Biochemist: The target is the antitoxin component of a Cyanophyceae toxin-antitoxin system: MANKKYQSIKEIAQRFDLDKTDVKHLFGISESTQFRYEKQNPILKDAVVDRLERFNRITKLALELFEDEVETKRWLSTPKTALSGETPLMALATDAGAKKVEAMLYRAEYGMFG

The starting nanobody, numbered sequentially along its chain, is: EVQLVESGGGLVQPGGSLRLSCAASGFTVSDAIITWVRQAPGKGLEWIGRIGKKGSAKYNPSLKSLVTISRDNSKNTLYLQMNSLRAEDTATYYCAKFDVERLREDDGPGAHYWGQGTTVTVSS

Computed backbone of the complex, before any changes:
């Protein structure tokens, strides 16, 4: 694992407009810990890095498919009936949700049959 | 109104080459992701490849050596060049526009606007 620092989480939070509740949900970092980490910029624990890498892999797939950051962010942030009302972005908090979002994107590229 | 019209199909001998066209109207081809697919008689749809907004193409690995997708922005038209054609390449060929505003039944993005297709027959 590379030495990923909390700055990587801050950059993602800025890019995808994530508040402290979202960061807690996605990466398992309590709001109080986030407050300390903003000052300290520590190296992230392996479990957090695993979540970050999963998040980055799926969001990169979406960006490559849409080729438009505004459209990508809109799709990722809009609740989906197929995800029981959860947004694709928030679904990335779990491996099961990430697999569902990944399948949706894969079918969009290769399964163009309506 | 978004429209796609394929042309250039016809009868070709095995080993031959053919270039198909996809003329677009109602949108600018460089603002869209356009996909080529084909359907052989009695078979399902097969993905051939796509061309992105910046003009880079991605191909079905099994067809990559036989096809080339290109775009002429001045004519608002895409092309599918096919080489070394075989009887198994007999199919109706379609182009389709990726639609970020309309979603599939699984709420995923997908191709929504399709042309009527152009038929290629490879026969001795």
């Amino acid at each position: 694992m590379a030495n990923k620092k909390y700055q990587s989480i801050k950059e993602i939070a800025q890019r995808f407009d994530l508040d402290k509740t979202d960061v807690k949900h996605l990466f398992g970092i309590s709001e109080s810990t986030q407050f300390r980490y903003e000052k300290q910029n520590p190296i992230l624990k392996d479990a957090v890095v695993d979540r970050l890498e999963r998040f980055n892999r799926i969001t990169k797939l979406a960006l490559e498919l849409f080729e438009d950051e505004v459209e990508t962010k809109r799709w990722l942030s809009t609740p989906k009936t197929a995800l029981s009302g959860e947004t694709p972005l928030m679904a990335l908090a779990t491996d099961a949700g990430a697999k569902k979002v990944e399948a949706m994107l894969y079918r969009a590229e290769y399964g163009m049959f309506g | 109104e978004v429209q796609l019209v394929e042309s250039g199909g016809g009868l070709v001998q095995p080993g031959g080459s053919l270039r198909l066209s996809c003329a677009a109207s109602g949108f600018t081809v460089s603002d869209a992701i356009i996909t080529w697919v084909r359907q052989a008689p009695g078979k399902g749809l097969e993905w051939i490849g796509r061309i992105g907004k910046k003009g880079s193409a991605k191909y079905n690995p099994s067809l990559k050596s036989l096809v080339t997708i290109s775009r002429d922005n001045s004519k608002n038209t895409l092309y599918l060049q096919m080489n070394s054609l075989r009887a198994e390449d007999t199919a109706t060929y379609y182009c389709a526009k990726f639609d970020v505003e309309r979603l599939r039944e699984d709420d995923g993005p997908g191709a929504h606007y399709w042309g009527q297709g152009t038929t290629v027959t490879v026969s001795s």

Structural biologist: All structures and binding changes here are computed predictions, not laboratory measurements.

Biochemist: The first trial is Lys58Tyr + Asp106Glu. Binder Lys58 in CDR2 forms a salt bridge with target Glu109, as does Asp106 in CDR3 with target Arg107. What happens to binding?

Structural biologist: It is predicted to drop sharply, so the starting nanobody remains the parent sequence. No reliable pose emerges. Tyrosine removes a charge and glutamate extends one's reach, so either swap might upset the pairing.

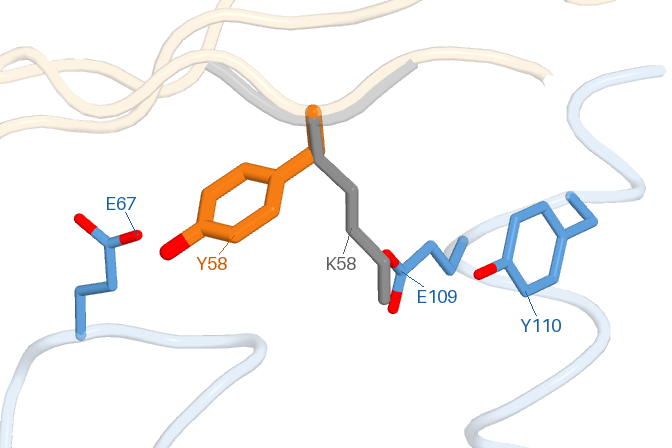
Lys58Tyr overlaid on the parent's pose, with the old side chain gray, the new one orange, and target Glu67, Glu109 and Tyr110 blue. Throughout, dashed lines are the polar contacts of just the one model drawn; the description keeps to bonds found in a majority of the models.

Biochemist: In CDR3, Phe98 rests against target Leu65, Phe66 and Ala108, and Pro109 against target Phe66, Trp75, Leu105 and Ala108. Does Phe98Met + Pro109Asp gain or lose affinity?

Structural biologist: Neither; predicted affinity is about the same, and the parent sequence stays. The pose shifts: Met98 keeps only target Leu65, while Asp109 pairs with target Arg107 and binder Leu103 engages target Trp75 and Ala108. These gains may offset the lost packing.

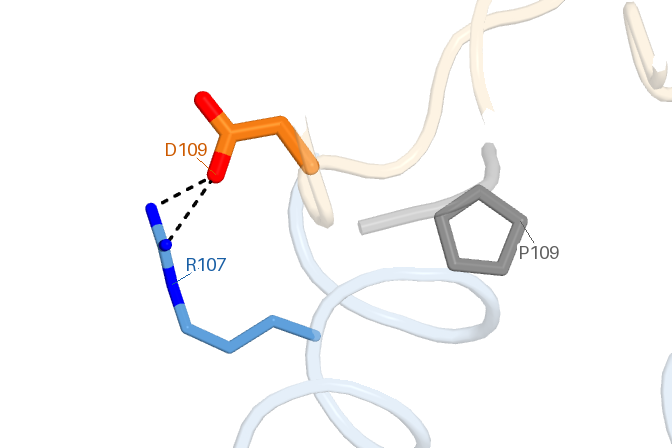
Pro109Asp beside target Arg107, with the old binder overlaid on the new pose.

Biochemist: Thr35 in CDR1 has no steady contact. Lys53 in CDR2 pairs with target Asp68 and Glu71, its backbone bonding to Glu67. Asp107 in CDR3 touches target Lys80 and hydrogen-bonds to Trp75, Thr81 and Ala82. Does Thr35Ser + Lys53Glu + Asp107Glu affect binding at all?

Structural biologist: Yes, it greatly weakens predicted binding, leaving no dependable pose. Glu53 would plausibly be repelled by the target's acidic patch, though this trial cannot separate the swaps.

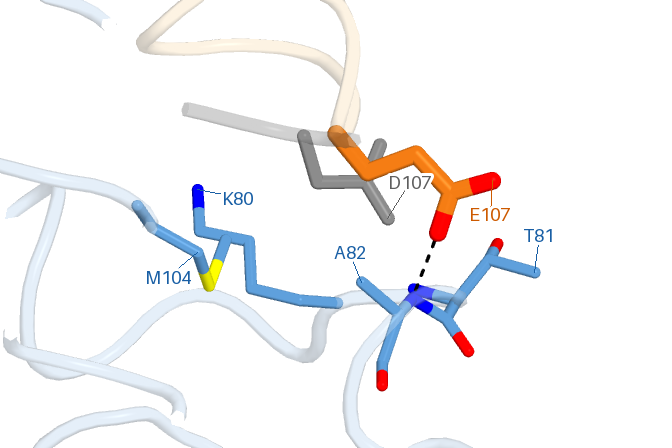
Asp107Glu with target Lys80, Thr81, Ala82 and Met104.

Biochemist: Asp106Gly + Pro109Asp replaces the binder's partner for target Arg107 and the proline against target Phe66 and Trp75. Is binding tightened or loosened?

Structural biologist: Loosened, by the look of the prediction. The new contacts are uncertain. Since Asp109 is tolerated alongside Met98, its effect may depend on nearby binder residues.

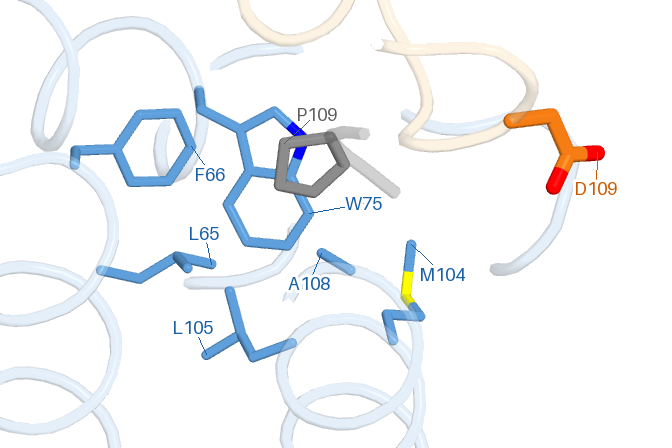
Pro109Asp overlaid on the parent's pose, near target Phe66, Trp75, Leu105 and Ala108.

Biochemist: In CDR3, Leu103 only grazes target Trp75 and Lys80, and Gly110 brushes target Ala108. What does Leu103Lys + Gly110Ser do to affinity?

Structural biologist: It lowers predicted affinity, with no convincing placement. Such light contacts explain little, though a charge may suit this hydrophobic surface poorly, or the loop may need glycine's flexibility.

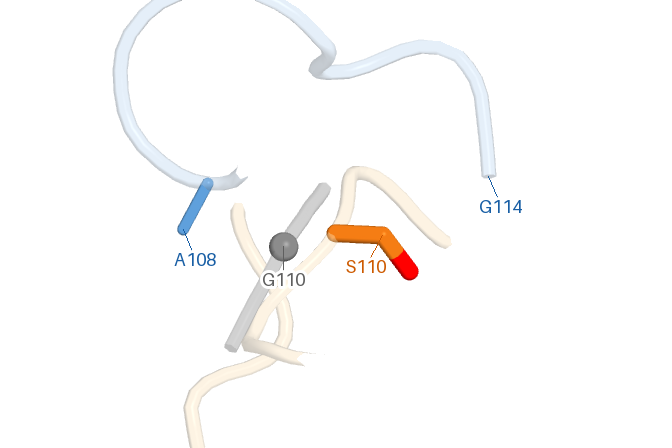
Gly110Ser with target Ala108 and Gly114.

Biochemist: Ile33 in CDR1 lies against target Phe66 and Glu67, while Gly108 in CDR3 just reaches target Trp75 and Met104. What happens with Ile33Arg + Gly108Ala?

Structural biologist: Binding is expected to stay put, so neither swap is kept. Binder Ala108 meets target Met104. Arg33 pairs with target Glu109 and hydrogen-bonds to the backbone of target Glu64 and Leu65, but binder Arg50 loses those same backbone bonds. One arginine seems simply to displace another.

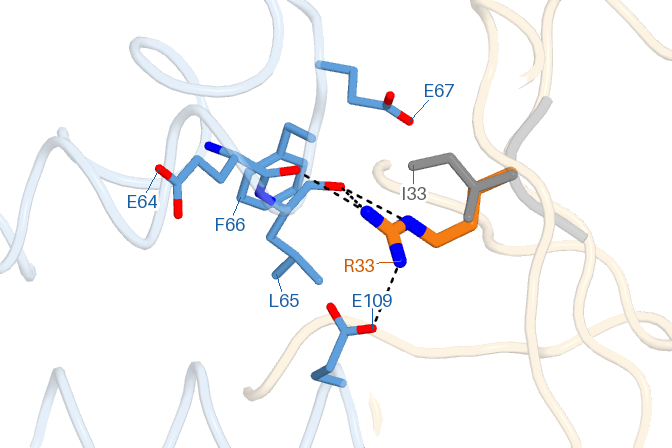
Ile33Arg with target Glu64, Leu65, Phe66, Glu67 and Glu109.

Biochemist: Gly52 in CDR2 skims target Glu67, and binder Asp107 holds the target's Lys80 to Ala82 loop. Does Gly52Lys + Asp107Tyr gain or lose against the parent sequence?

Structural biologist: It loses modelled affinity, and its pose is unresolved. Both swaps add bulk, and tyrosine probably cannot reproduce aspartate's hydrogen bonds to that loop.

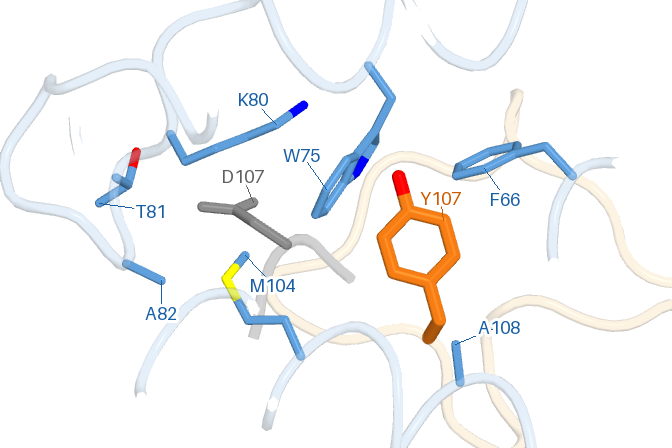
Asp107Tyr overlaid on the parent's pose, near target Trp75, Lys80, Thr81 and Ala82.

Biochemist: Thr35Ser + Lys53Arg + Asp107Ser changes the binder's noncontacting threonine, its lysine facing target Asp68 and Glu71, and that same aspartate. Does it do anything to binding?

Structural biologist: Yes, predicted binding weakens, without a trustworthy pose. Keeping the positive charge at binder position 53 is not enough here. Arginine's shape or serine's shorter, neutral side chain could be responsible.

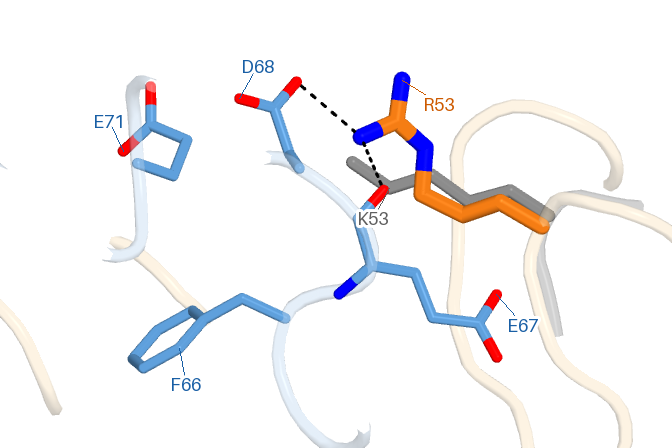
Lys53Arg with target Phe66, Glu67, Asp68 and Glu71.

Biochemist: In CDR2, Arg50 bonds to the backbone of target Glu64 and Leu65 and pairs with Glu109; binder Lys54 hardly reaches target Glu67. Does Arg50Ile + Lys54Gly tighten or loosen binding?

Structural biologist: It loosens it severely in the prediction. No clear pose results, but isoleucine cannot make arginine's polar contacts, and removing positive charge probably reduces attraction to this acidic surface.

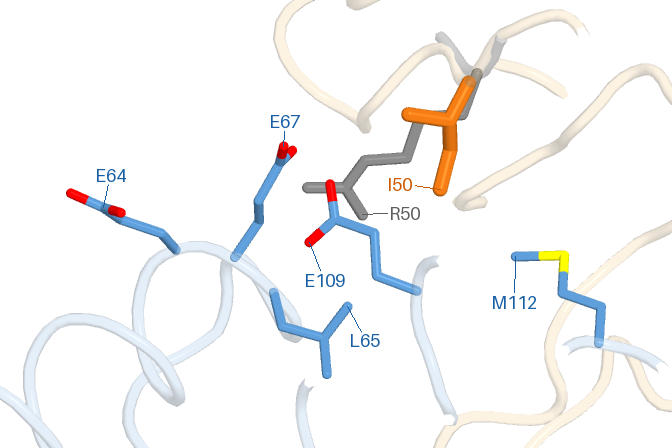
Arg50Ile overlaid on the parent's pose, near target Glu64, Leu65, Glu67 and Glu109.

Biochemist: Binder Thr35 lacks a steady partner, Lys58 pairs with target Glu109, and Val100 in CDR3 sits on target Phe66 and Glu71. What does Thr35Ile + Lys58Glu + Val100Pro do to affinity?

Structural biologist: It lowers computed affinity steeply, and the placement is unreliable. Glu58 could repel target Glu109, proline could distort CDR3, and Ile35 could disturb the nanobody's own packing.

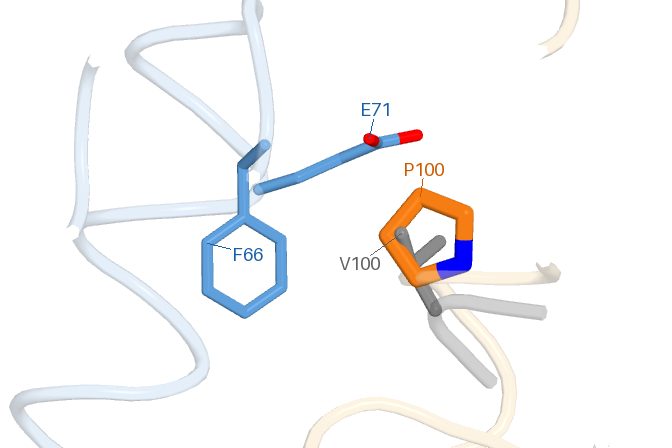
Val100Pro overlaid on the parent's pose, near target Phe66 and Glu71.

Biochemist: Thr35Ser + Asp106Gly + Pro109Asp alters that threonine, the salt bridge to target Arg107 and the proline against target Trp75. What happens to binding?

Structural biologist: It is predicted to go down, again without a settled pose. The result resembles Asp106Gly + Pro109Asp alone, so Ser35 offers no evident rescue.

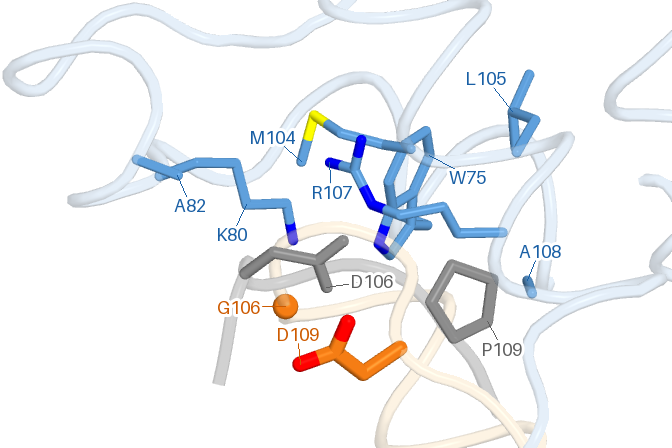
Pro109Asp + Asp106Gly overlaid on the parent's pose, near target Trp75, Lys80, Arg107 and Ala108.

Biochemist: Binder Phe98 contacts target Leu65 and Phe66, Asp107 grips the target's Lys80 loop, and Gly108 lightly touches target Trp75 and Met104. Does Phe98Tyr + Asp107Thr + Gly108Trp gain or lose affinity?

Structural biologist: It loses predicted affinity, so the parent sequence is still the starting one. The contacts cannot be assigned, but tryptophan may crowd the interface, and threonine may hold the target loop less well.

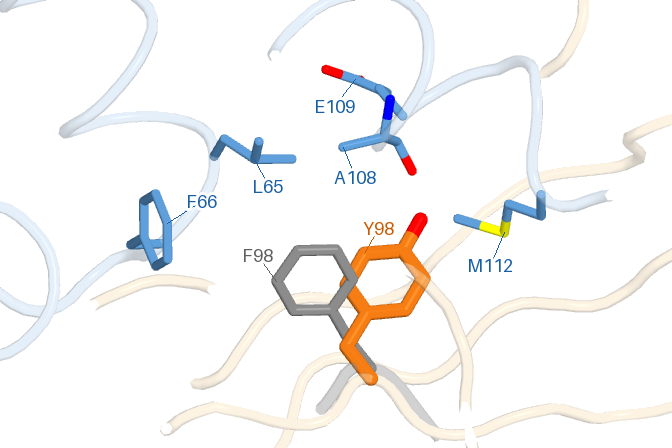
Phe98Tyr overlaid on the parent's pose, near target Leu65, Phe66, Ala108 and Glu109.

Biochemist: Ser56 in CDR2 makes no lasting contact, and Arg104 in CDR3 sits near the similarly charged target Arg107. With Ser56Asn + Arg104Ile, is binding tightened or loosened?

Structural biologist: Greatly tightened, according to the prediction, and this becomes the parent sequence. Asn56 still has no steady partner. Ile104 nestles against target Arg74, Trp75 and Thr78, its backbone bonding to Lys80. Binder Leu103 gains packing against target Phe66 and Ala108, while binder Asp106 loses its salt bridge. Trading repulsion for hydrophobic contact is a plausible explanation, although neither swap is tested alone.

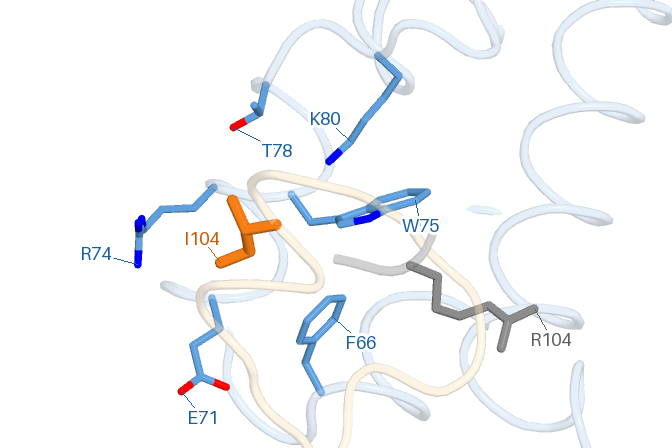
Arg104Ile near target Arg74, Trp75, Thr78 and Lys80, with the old binder overlaid on the new pose.

Biochemist: In this parent sequence, Phe98 leans on target Leu65, and Pro109 only brushes target Arg107 and Met112. What does Phe98Arg + Pro109Asp do to affinity?

Structural biologist: It raises predicted affinity, and both swaps carry forward. Arg98 keeps the contact with target Leu65, bonds to its backbone and pairs with target Glu109, which binder Lys58 releases. Asp109 merely grazes target Phe113. Arginine may suit this spot because its stem packs while its tip reaches an acid, but the gain belongs to the pair.

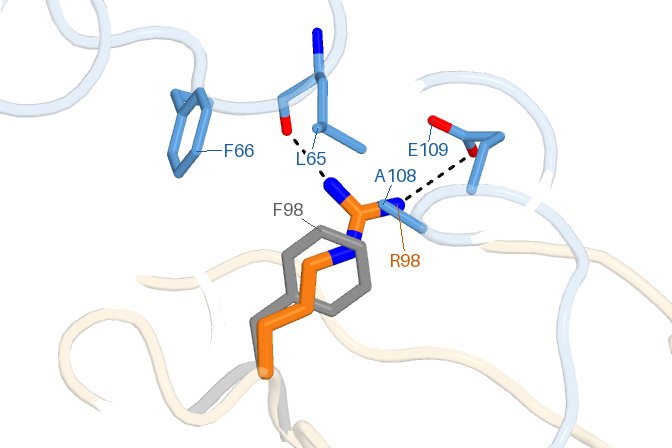
Phe98Arg with target Leu65, Phe66, Ala108 and Glu109.

Biochemist: In CDR3, Glu105 now skims target Lys80, Asp106 touches target Lys80 and hydrogen-bonds to Thr81, and Asp109 grazes target Phe113. Does Glu105Gln + Asp106Gly + Asp109Pro change binding at all?

Structural biologist: Yes, it strengthens modelled binding and becomes the parent sequence. Gln105 makes only glancing contacts, Gly106 bonds through its backbone to target Lys80, and the restored Pro109 rests on target Arg107. Binder Asp107 picks up target Lys80 and Thr81. Glycine may let the loop settle, though the swaps' contributions are inseparable.

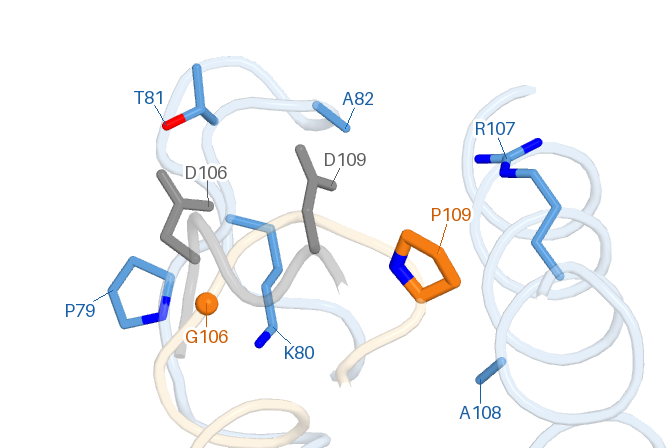
Asp106Gly + Asp109Pro with target Lys80, Thr81, Ala82 and Arg107.

Biochemist: Also in CDR3, Leu103 fits against target Phe66, Trp75 and Ala108, with a backbone bond to Lys80, and His112 lies on target Met112. What happens with Leu103Asn + His112Gly?

Structural biologist: Predicted binding falls sharply, so the parent sequence stands. Asn103 makes just a backbone bond to target Trp75, and Gly112 has no steady contact. Despite some new CDR3 contacts, binder Ile33 and Lys53 lose their hold on target Phe66. Lost nonpolar packing is the likely cost.

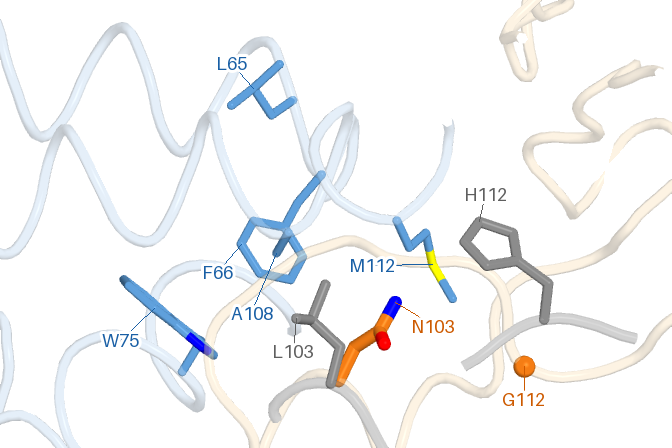
Leu103Asn + His112Gly with target Leu65, Phe66, Trp75, Ala108 and Met112.

Biochemist: Which design comes out best overall?

Structural biologist: The one carrying Ser56Asn + Phe98Arg + Arg104Ile + Glu105Gln + Asp106Gly, with a confidently modelled interface and far better predicted binding than the start: EVQLVESGGGLVQPGGSLRLSCAASGFTVSDAIITWVRQAPGKGLEWIGRIGKKGNAKYNPSLKSLVTISRDNSKNTLYLQMNSLRAEDTATYYCAKRDVERLIQGDGPGAHYWGQGTTVTVSS

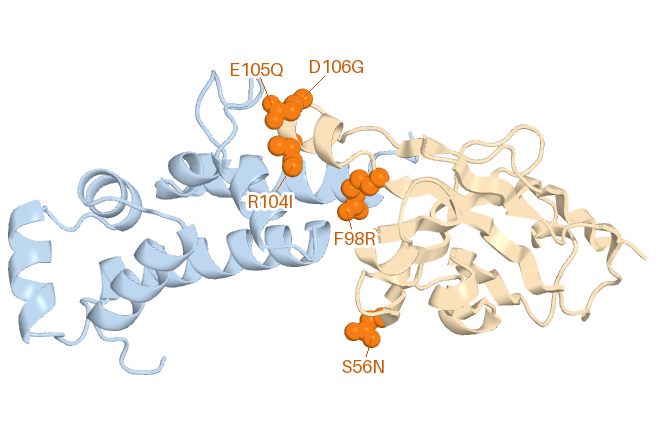
The whole final complex, with the target pale blue, the binder pale orange and side chains that differ from the start as orange spheres.

Biochemist: So what does this target want from a binder?

Structural biologist: The predictions favor hydrophobic side chains at binder positions 33, 100, 103 and 104, covering the patch around target Phe66 and Trp75. Framework Val37, Leu45, Trp47 and Trp114, with CDR3 His112, cover target Tyr110, Met112 and Phe113.

Around that core, they favor positive residues at binder positions 50, 53 and 98, facing target Glu67, Asp68, Glu71 and Glu109, while binder Glu101 pairs with target Arg74. Binder Gly106 and Asp107 hold the target's Lys80 loop, though Gly106 features in a gain only with Ile104 and Arg98 present.

They disfavor combinations that put acids at binder positions 53 or 58, remove Arg50, replace Asp107 or make position 103 polar, and a positive charge beside target Arg107 looks best avoided. Every trial combines swaps, so each single-position preference remains an inference.